The target is an Smr/MutS family protein from Chitinophagaceae.

Target sequence: MAKIKVDLHDIYNNSKAIDNALMQAFEEAIEKKISEVEIIPGKGSGQLKKKVQRFLHLPHIKPLYHRIENDSKNFGRLFVYFKF

Starting binder: MEEEFERLEEEVAYKLGYFILMVMRAMKDSPDAEKIEKMLERGFEKLREYLRKAGPSAYRDALELIDRLEEEFERSQ

A model of the two together, with the target as the first chain:
Amino acid sequence: MAKIKVDLHDIYNNSKAIDNALMQAFEEAIEKKISEVEIIPGKGSGQLKKKVQRFLHLPHIKPLYHRIENDSKNFGRLFVYFKF
Amino acid sequence: MEEEFERLEEEVAYKLGYFILMVMRAMKDSPDAEKIEKMLERGFEKLREYLRKAGPSAYRDALELIDRLEEEFERSQ
């Protein structure tokens, strides 16, 4: 089953690049009907994870997905699930 | 009746959300992108508030308009 992976590790200090990567992943998921996006904020970054959570709760983004899950086991990875 | 209204509301939110996403992707390098995104968000919320008061037929009209706007936008890309 196809899955999109967004690794933010190398761009954690570039807010514009983070926004672009997240938007690109959402557009790709919807266009290709890929039901899972994994977001990897990188090691030890609570602020980056908060920024990702803010993106996921934007009024125009929130209607696009079904639910999110946290994986605290591996640097608090976030999983976004779509329903097509 | 209540169920149809909720479904129409959800569909409008989805279509508008995706349209805004497409616009923001096209504007990713614009210095005005953040300002325009906030303006679109405000319009999104106001439109949904208006449609909630106007009822199901207004939602169906909005869906048709959004579909047309999406097609025109995609054609211009």

None of these binders has been made or tested, so every structure and every effect on binding is a prediction.

## Leu21Tyr and Arg25Lys

We begin on the binder's first helix. Leu21 rests against the target's Met23, Phe26 and Glu27, while Arg25 touches Met23 and Gln24 and forms a salt bridge with Glu27. The predicted consequence of Leu21Tyr with Arg25Lys is greatly weakened binding.

The tyrosine hydrogen-bonds to the target's backbone, and the lysine keeps the salt bridge but loses Gln24. The ring may be too bulky, or the lysine too short. Either way, we keep the starting binder as the working design.

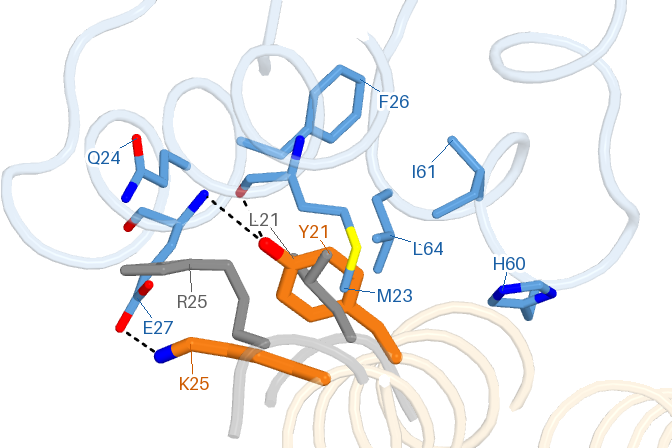
Leu21Tyr and Arg25Lys near target Met23, Gln24, Phe26 and Glu27, with old side chains gray, new ones orange and target residues blue. These views use one predicted model apiece and draw its polar contacts as dashes; some don't hold up in repeat predictions, and the text doesn't count them.

## Met22Lys

Next door, the binder's Met22 has no lasting contact with the target. When introduced into this binder, Met22Lys is predicted to improve binding.

The lysine only grazes the target's Glu27, but a positive charge near that carboxylate plausibly helps even without close contact. Lys22 joins the working design.

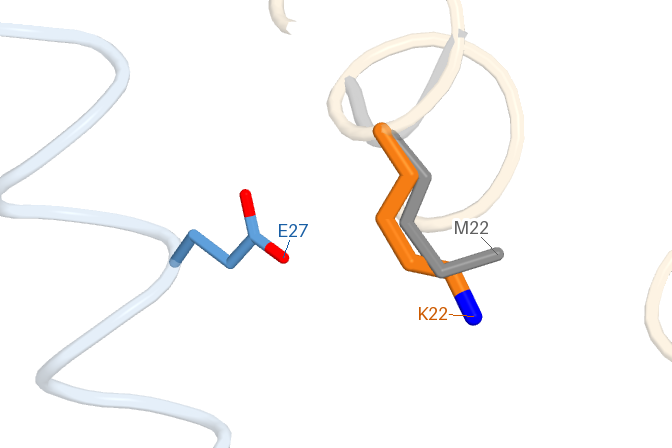
Met22Lys beside target Glu27.

## Ile20Met and Leu21Tyr

The binder's Ile20 leans on the target's His60, and Leu21 now touches Met23, Phe26, Glu27 and Leu64. With Ile20Met and Leu21Tyr, the computed affinity falls steeply.

The binder has no reliable placement, so there are no contacts to read. Suspicion falls on Tyr21, common to both large losses, although it appears alone in neither. We drop the pair.

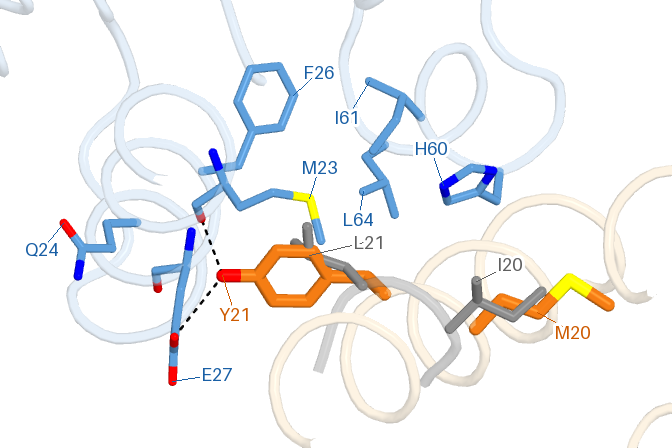
Ile20Met and Leu21Tyr with target Met23, Phe26, Glu27, His60 and Leu64.

## Phe44Pro and Glu45Leu

On the binder's second helix, Phe44 lies against the target's Pro59, which Glu45 just brushes. The variant carrying Phe44Pro and Glu45Leu is expected to bind about as strongly as the working design.

Both new residues meet Pro59, and Pro44 also reaches His60, while the binder's Glu37 and Glu41 lose contacts with that histidine. The new nonpolar packing may offset those losses. Neither swap is kept.

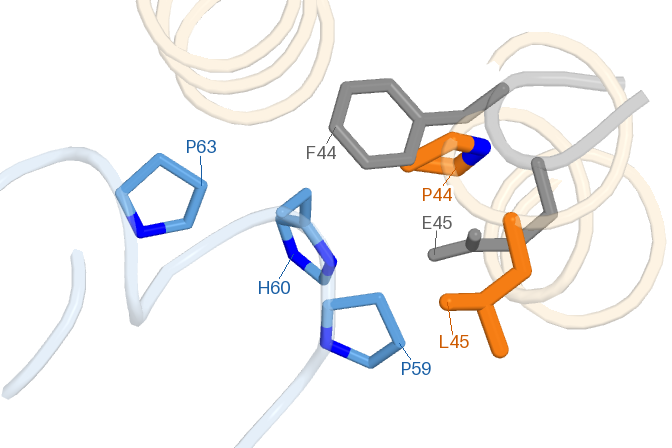
Phe44Pro and Glu45Leu by target Pro59, His60 and Pro63.

## Tyr18Met

Back on the first helix, Tyr18 covers the target's Glu27 and Ile30. Engineered into the working design, Tyr18Met loosens modelled binding.

Methionine hardly reaches Ile30, and the binder shifts. Among other changes, its Ala13, Tyr14 and Leu21 lose the target's Pro63, Leu64 and Met23, respectively. A flexible chain seems a poor substitute for a broad, rigid ring, so Tyr18 stays.

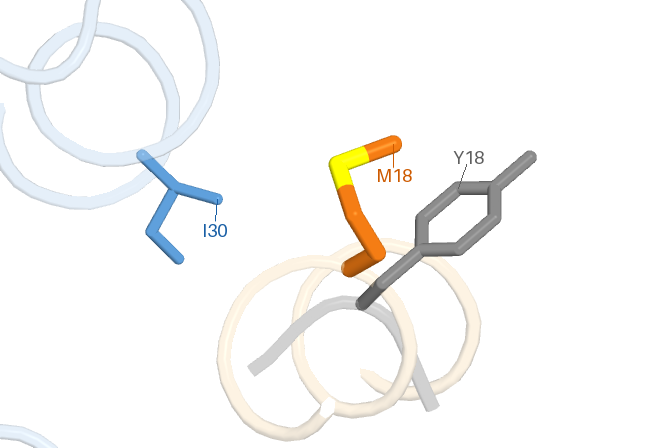
Tyr18Met near target Ile30, with the old binder laid onto the new pose.

## Leu21Met

Here we change only the binder's Leu21, which sits among the target's Met23, Phe26, Glu27 and Leu64. The predicted consequence of Leu21Met is essentially preserved binding.

Methionine keeps most of those partners, trading Leu64 for Ile61. A nonpolar chain of similar size apparently serves this largely hydrophobic patch equally well. We stay with leucine.

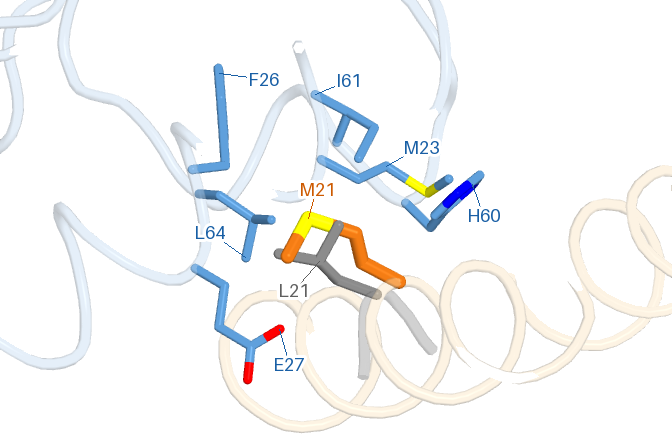
Leu21Met among target Met23, Phe26, Glu27, Ile61 and Leu64.

## Tyr18Ser

Tyr18Ser takes the binder's ring off the target's Glu27 and Ile30 and leaves a small side chain with a hydroxyl. This swap is predicted to impair binding.

Serine makes only glancing contact with the target's Ile30 and Leu64. As with methionine, the likely cost is the surface the ring covered. We keep tyrosine.

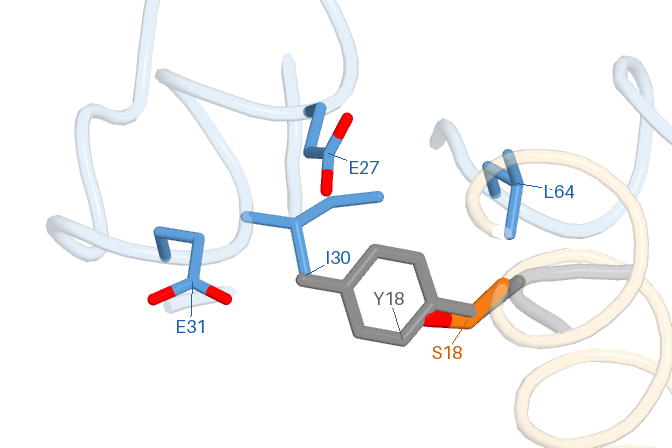
Tyr18Ser with target Glu27, Ile30, Glu31 and Leu64.

## Leu21His and Lys22Arg

The binder's Leu21 fills the patch around target Met23 and Phe26, while Lys22 skims Glu27. With Leu21His and Lys22Arg, the predicted affinity falls.

Histidine hydrogen-bonds to the backbone of Met23 and touches Ile61, but loses Phe26, Glu27 and Leu64. Arginine finds no consistent partner. A polar ring probably suits this patch poorly, though the arginine may share the blame. Neither goes forward.

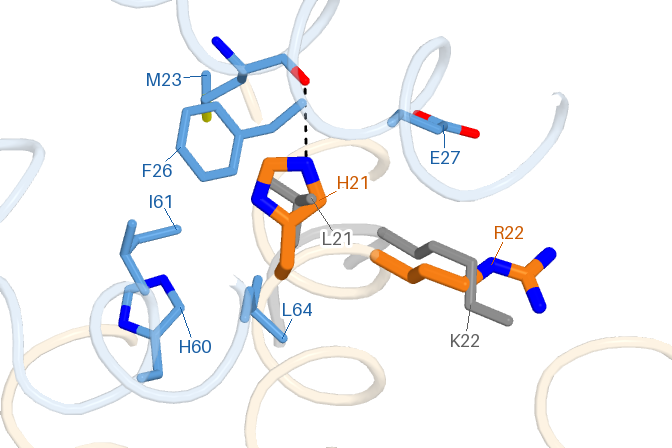
Leu21His and Lys22Arg near target Met23, Phe26, Glu27 and Ile61.

## Leu21Arg and Lys22Ser

Now Leu21Arg brings a charge to the target's Met23 and Phe26, and Lys22Ser removes the one beside its Glu27. This variant is expected to bind far less strongly.

No dependable pose emerges. Burying a charge among nonpolar residues is generally costly, and losing the helpful lysine could add to that. The working design stands.

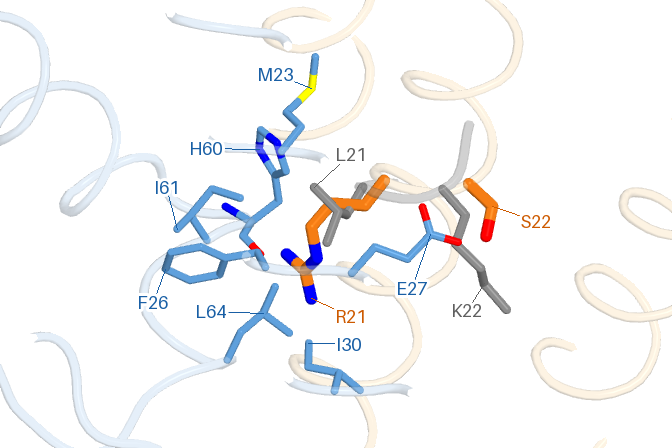
Leu21Arg and Lys22Ser near target Met23, Phe26 and Glu27, with the variant laid onto the earlier design's pose.

## Tyr14Phe and Glu41Ala

Tyr14, on the binder's first helix, contacts the target's Leu64. Glu41, on the second, touches Pro59 and His60 and hydrogen-bonds to the histidine. Engineered into the working design, Tyr14Phe and Glu41Ala tighten predicted binding.

Phe14 reaches Ile30 as well as Leu64, and Ala41 keeps only Pro59. The binder's Glu37 now hydrogen-bonds to His60, and its Glu45 settles against Pro59. A ring without a hydroxyl may suit those aliphatic neighbours, and Glu37 may stand in for Glu41. We cannot divide the credit, and both swaps are carried forward.

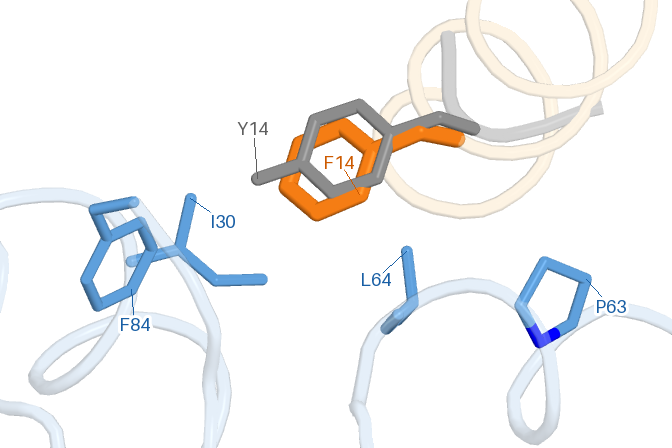
Tyr14Phe with target Ile30, Pro63, Leu64 and Phe84.

## Ile20Ala and Glu34Asp

The binder's Ile20 sits against the target's His60, whereas Glu34, on the second helix, has no regular partner on the target. The predicted consequence of Ile20Ala with Glu34Asp is weakened binding.

Alanine still touches His60 and Asp34 stays clear, but the binder's Glu37 loses its hold on the histidine, hydrogen bond included. Isoleucine's bulk may help seat that ring, though an indirect effect of Asp34 is possible. We discard both.

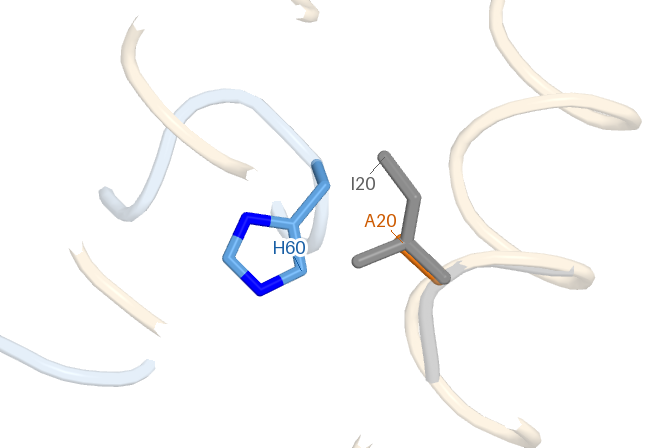
Ile20Ala beside target His60.

## Phe19Leu and Lys28Ser

Phe19, on the binder's first helix, does not engage the target. Lys28, in the following loop, touches the target's Asn20 and makes a backbone hydrogen bond to Lys16. When introduced together, Phe19Leu and Lys28Ser are predicted to improve binding.

Ser28 hydrogen-bonds to Asn20, Leu19 stays out of the interface, and the binder's Leu21 loses contact with Glu27. The new bond may help, as may removing a positive charge near target Lys16, but Leu19 could also contribute from within the binder. Both enter the working design.

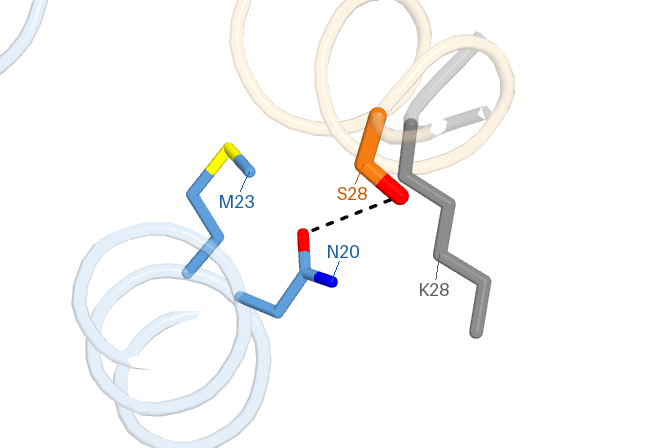
Lys28Ser near target Asn20 and Met23.

## Phe44His

In the working design, Phe44 spans the target's Pro59, His60 and Pro63. With Phe44His, the modelled affinity falls.

Histidine faces the same residues but only brushes them. Since proline was tolerated here alongside Leu45, the likely need is for nonpolar surface more than for an aromatic ring. Phe44 stays.

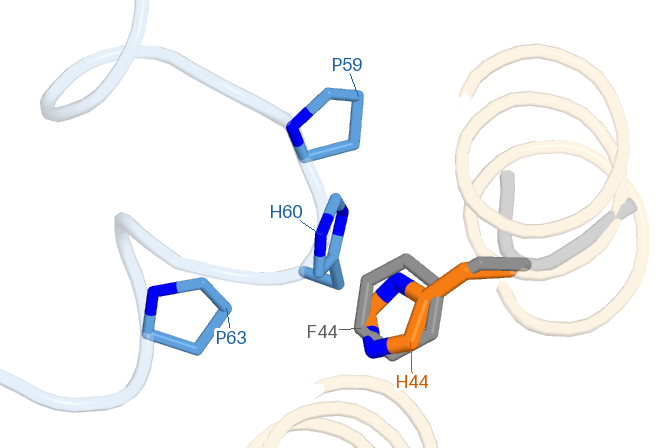
Phe44His facing target Pro59, His60 and Pro63.

## Met24Glu

Met24, on the binder's first helix, lightly touches the target's Met23. The Met24Glu variant is expected to bind less strongly.

Glutamate hydrogen-bonds to the target's His60 and lies against it, while the binder's Glu37 loses its packing there. The carboxylates may compete for the histidine, and the new bond may not repay the cost of shielding a charge from water. We keep methionine.

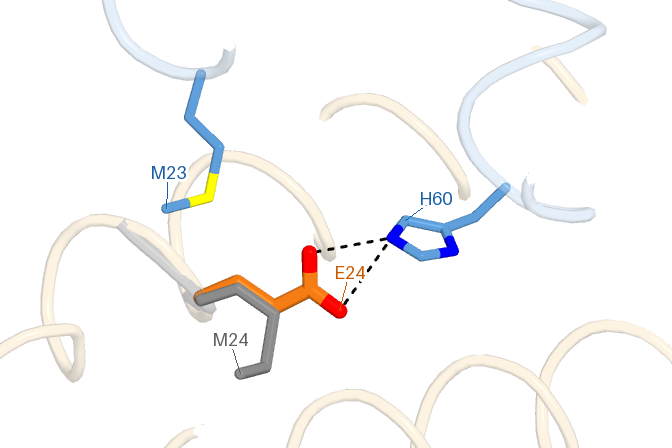
Met24Glu with target Met23 and His60.

## Glu34Met and Phe44Asp

On the binder's second helix, Glu34 is out of contact and Phe44 covers the target's Pro59, His60 and Pro63. Engineered into the working design, Glu34Met and Phe44Asp loosen predicted binding.

Met34 remains unengaged, and Asp44 merely skims Pro59 and His60. Gains elsewhere, including a salt bridge from binder Asp29 to target Lys16, do not make up the difference. Lost nonpolar packing at position 44 is the likelier cause, echoing the histidine variant. Neither swap is kept.

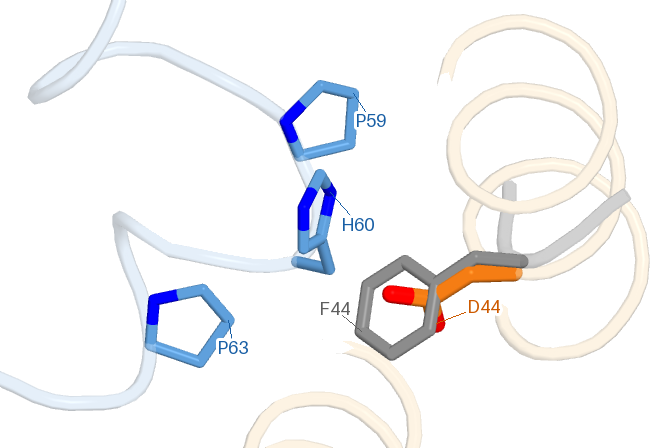
Phe44Asp near target Pro59, His60 and Pro63.

## Tyr18Phe and Lys38Glu

The binder's Tyr18 now lies across the target's Glu27, Ile30 and Glu31, hydrogen-bonding to the last. Lys38, on the second helix, has no stable target contact. The predicted consequence of Tyr18Phe with Lys38Glu is roughly preserved binding.

Phenylalanine holds Glu27 and Ile30 but gives up Glu31, the binder's Leu21 regains Glu27, and Glu38 stays clear. The ring may be doing most of the work, unless the swaps cancel. The working design is unchanged.

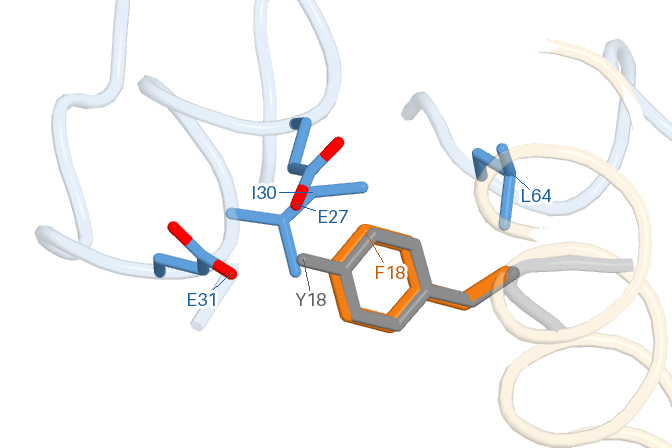
Tyr18Phe with target Glu27, Ile30, Glu31 and Leu64.

## Tyr18Phe

On its own, Tyr18Phe removes just the hydroxyl from the binder ring that covers target Glu27, Ile30 and Glu31. This swap has no appreciable effect on predicted binding.

Again the ring keeps Glu27 and Ile30, and the binder's Leu21 regains Glu27. Set beside the methionine and serine variants, this suggests that the ring matters and the hydrogen bond to Glu31 is dispensable. We leave tyrosine in place.

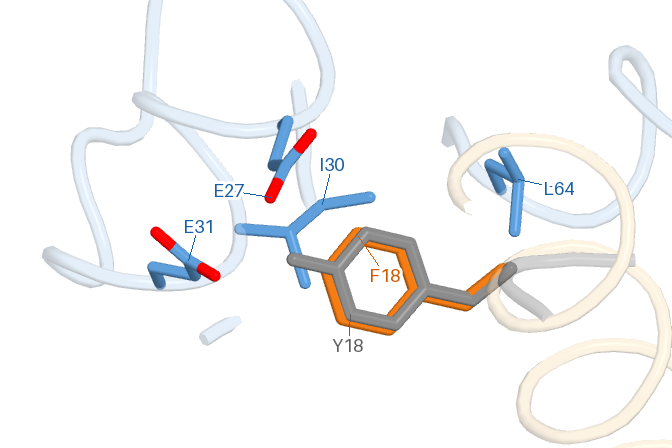
Tyr18Phe alone, beside target Glu27, Ile30, Glu31 and Leu64.

## What this target wants

The best design carries Tyr14Phe, Phe19Leu, Met22Lys, Lys28Ser and Glu41Ala. It is predicted to bind far more strongly than the starting binder, with a confidently modelled interface.

Final binder: MEEEFERLEEEVAFKLGYLILKVMRAMSDSPDAEKIEKMLARGFEKLREYLRKAGPSAYRDALELIDRLEEEFERSQ

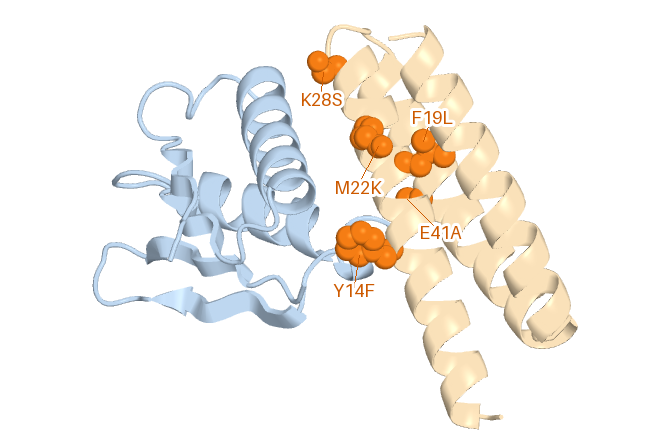
The whole final complex, with the target pale blue, the binder pale orange and side chains that differ from the start as orange spheres.

The predictions favor a largely nonpolar centre. Binder position 21 suits leucine or methionine, against the target's Met23, Phe26 and Ile61. Position 18 calls for an aromatic ring over Glu27 and Ile30, with the hydroxyl optional. Position 44 wants nonpolar surface against Pro59 and His60. Binder Phe14 extends this packing to Ile30 and Leu64, and Ala13 meets Pro63.

Around that centre, the favored design places Lys22 and Arg25 by the target's Glu27, Ser28 by its Asn20, and Ile20 and Glu37 against its His60. Of its adopted swaps, only Met22Lys was examined alone.

The predictions argue against methionine or serine at binder position 18, glutamate at 24 and histidine at 44. Paired swaps also caution against tyrosine, histidine or arginine at 21, alanine at 20 and aspartate at 44. Several of these variants gain a hydrogen bond and still lose predicted affinity, so the models favor protecting the nonpolar fit and keeping polar contacts around its edge.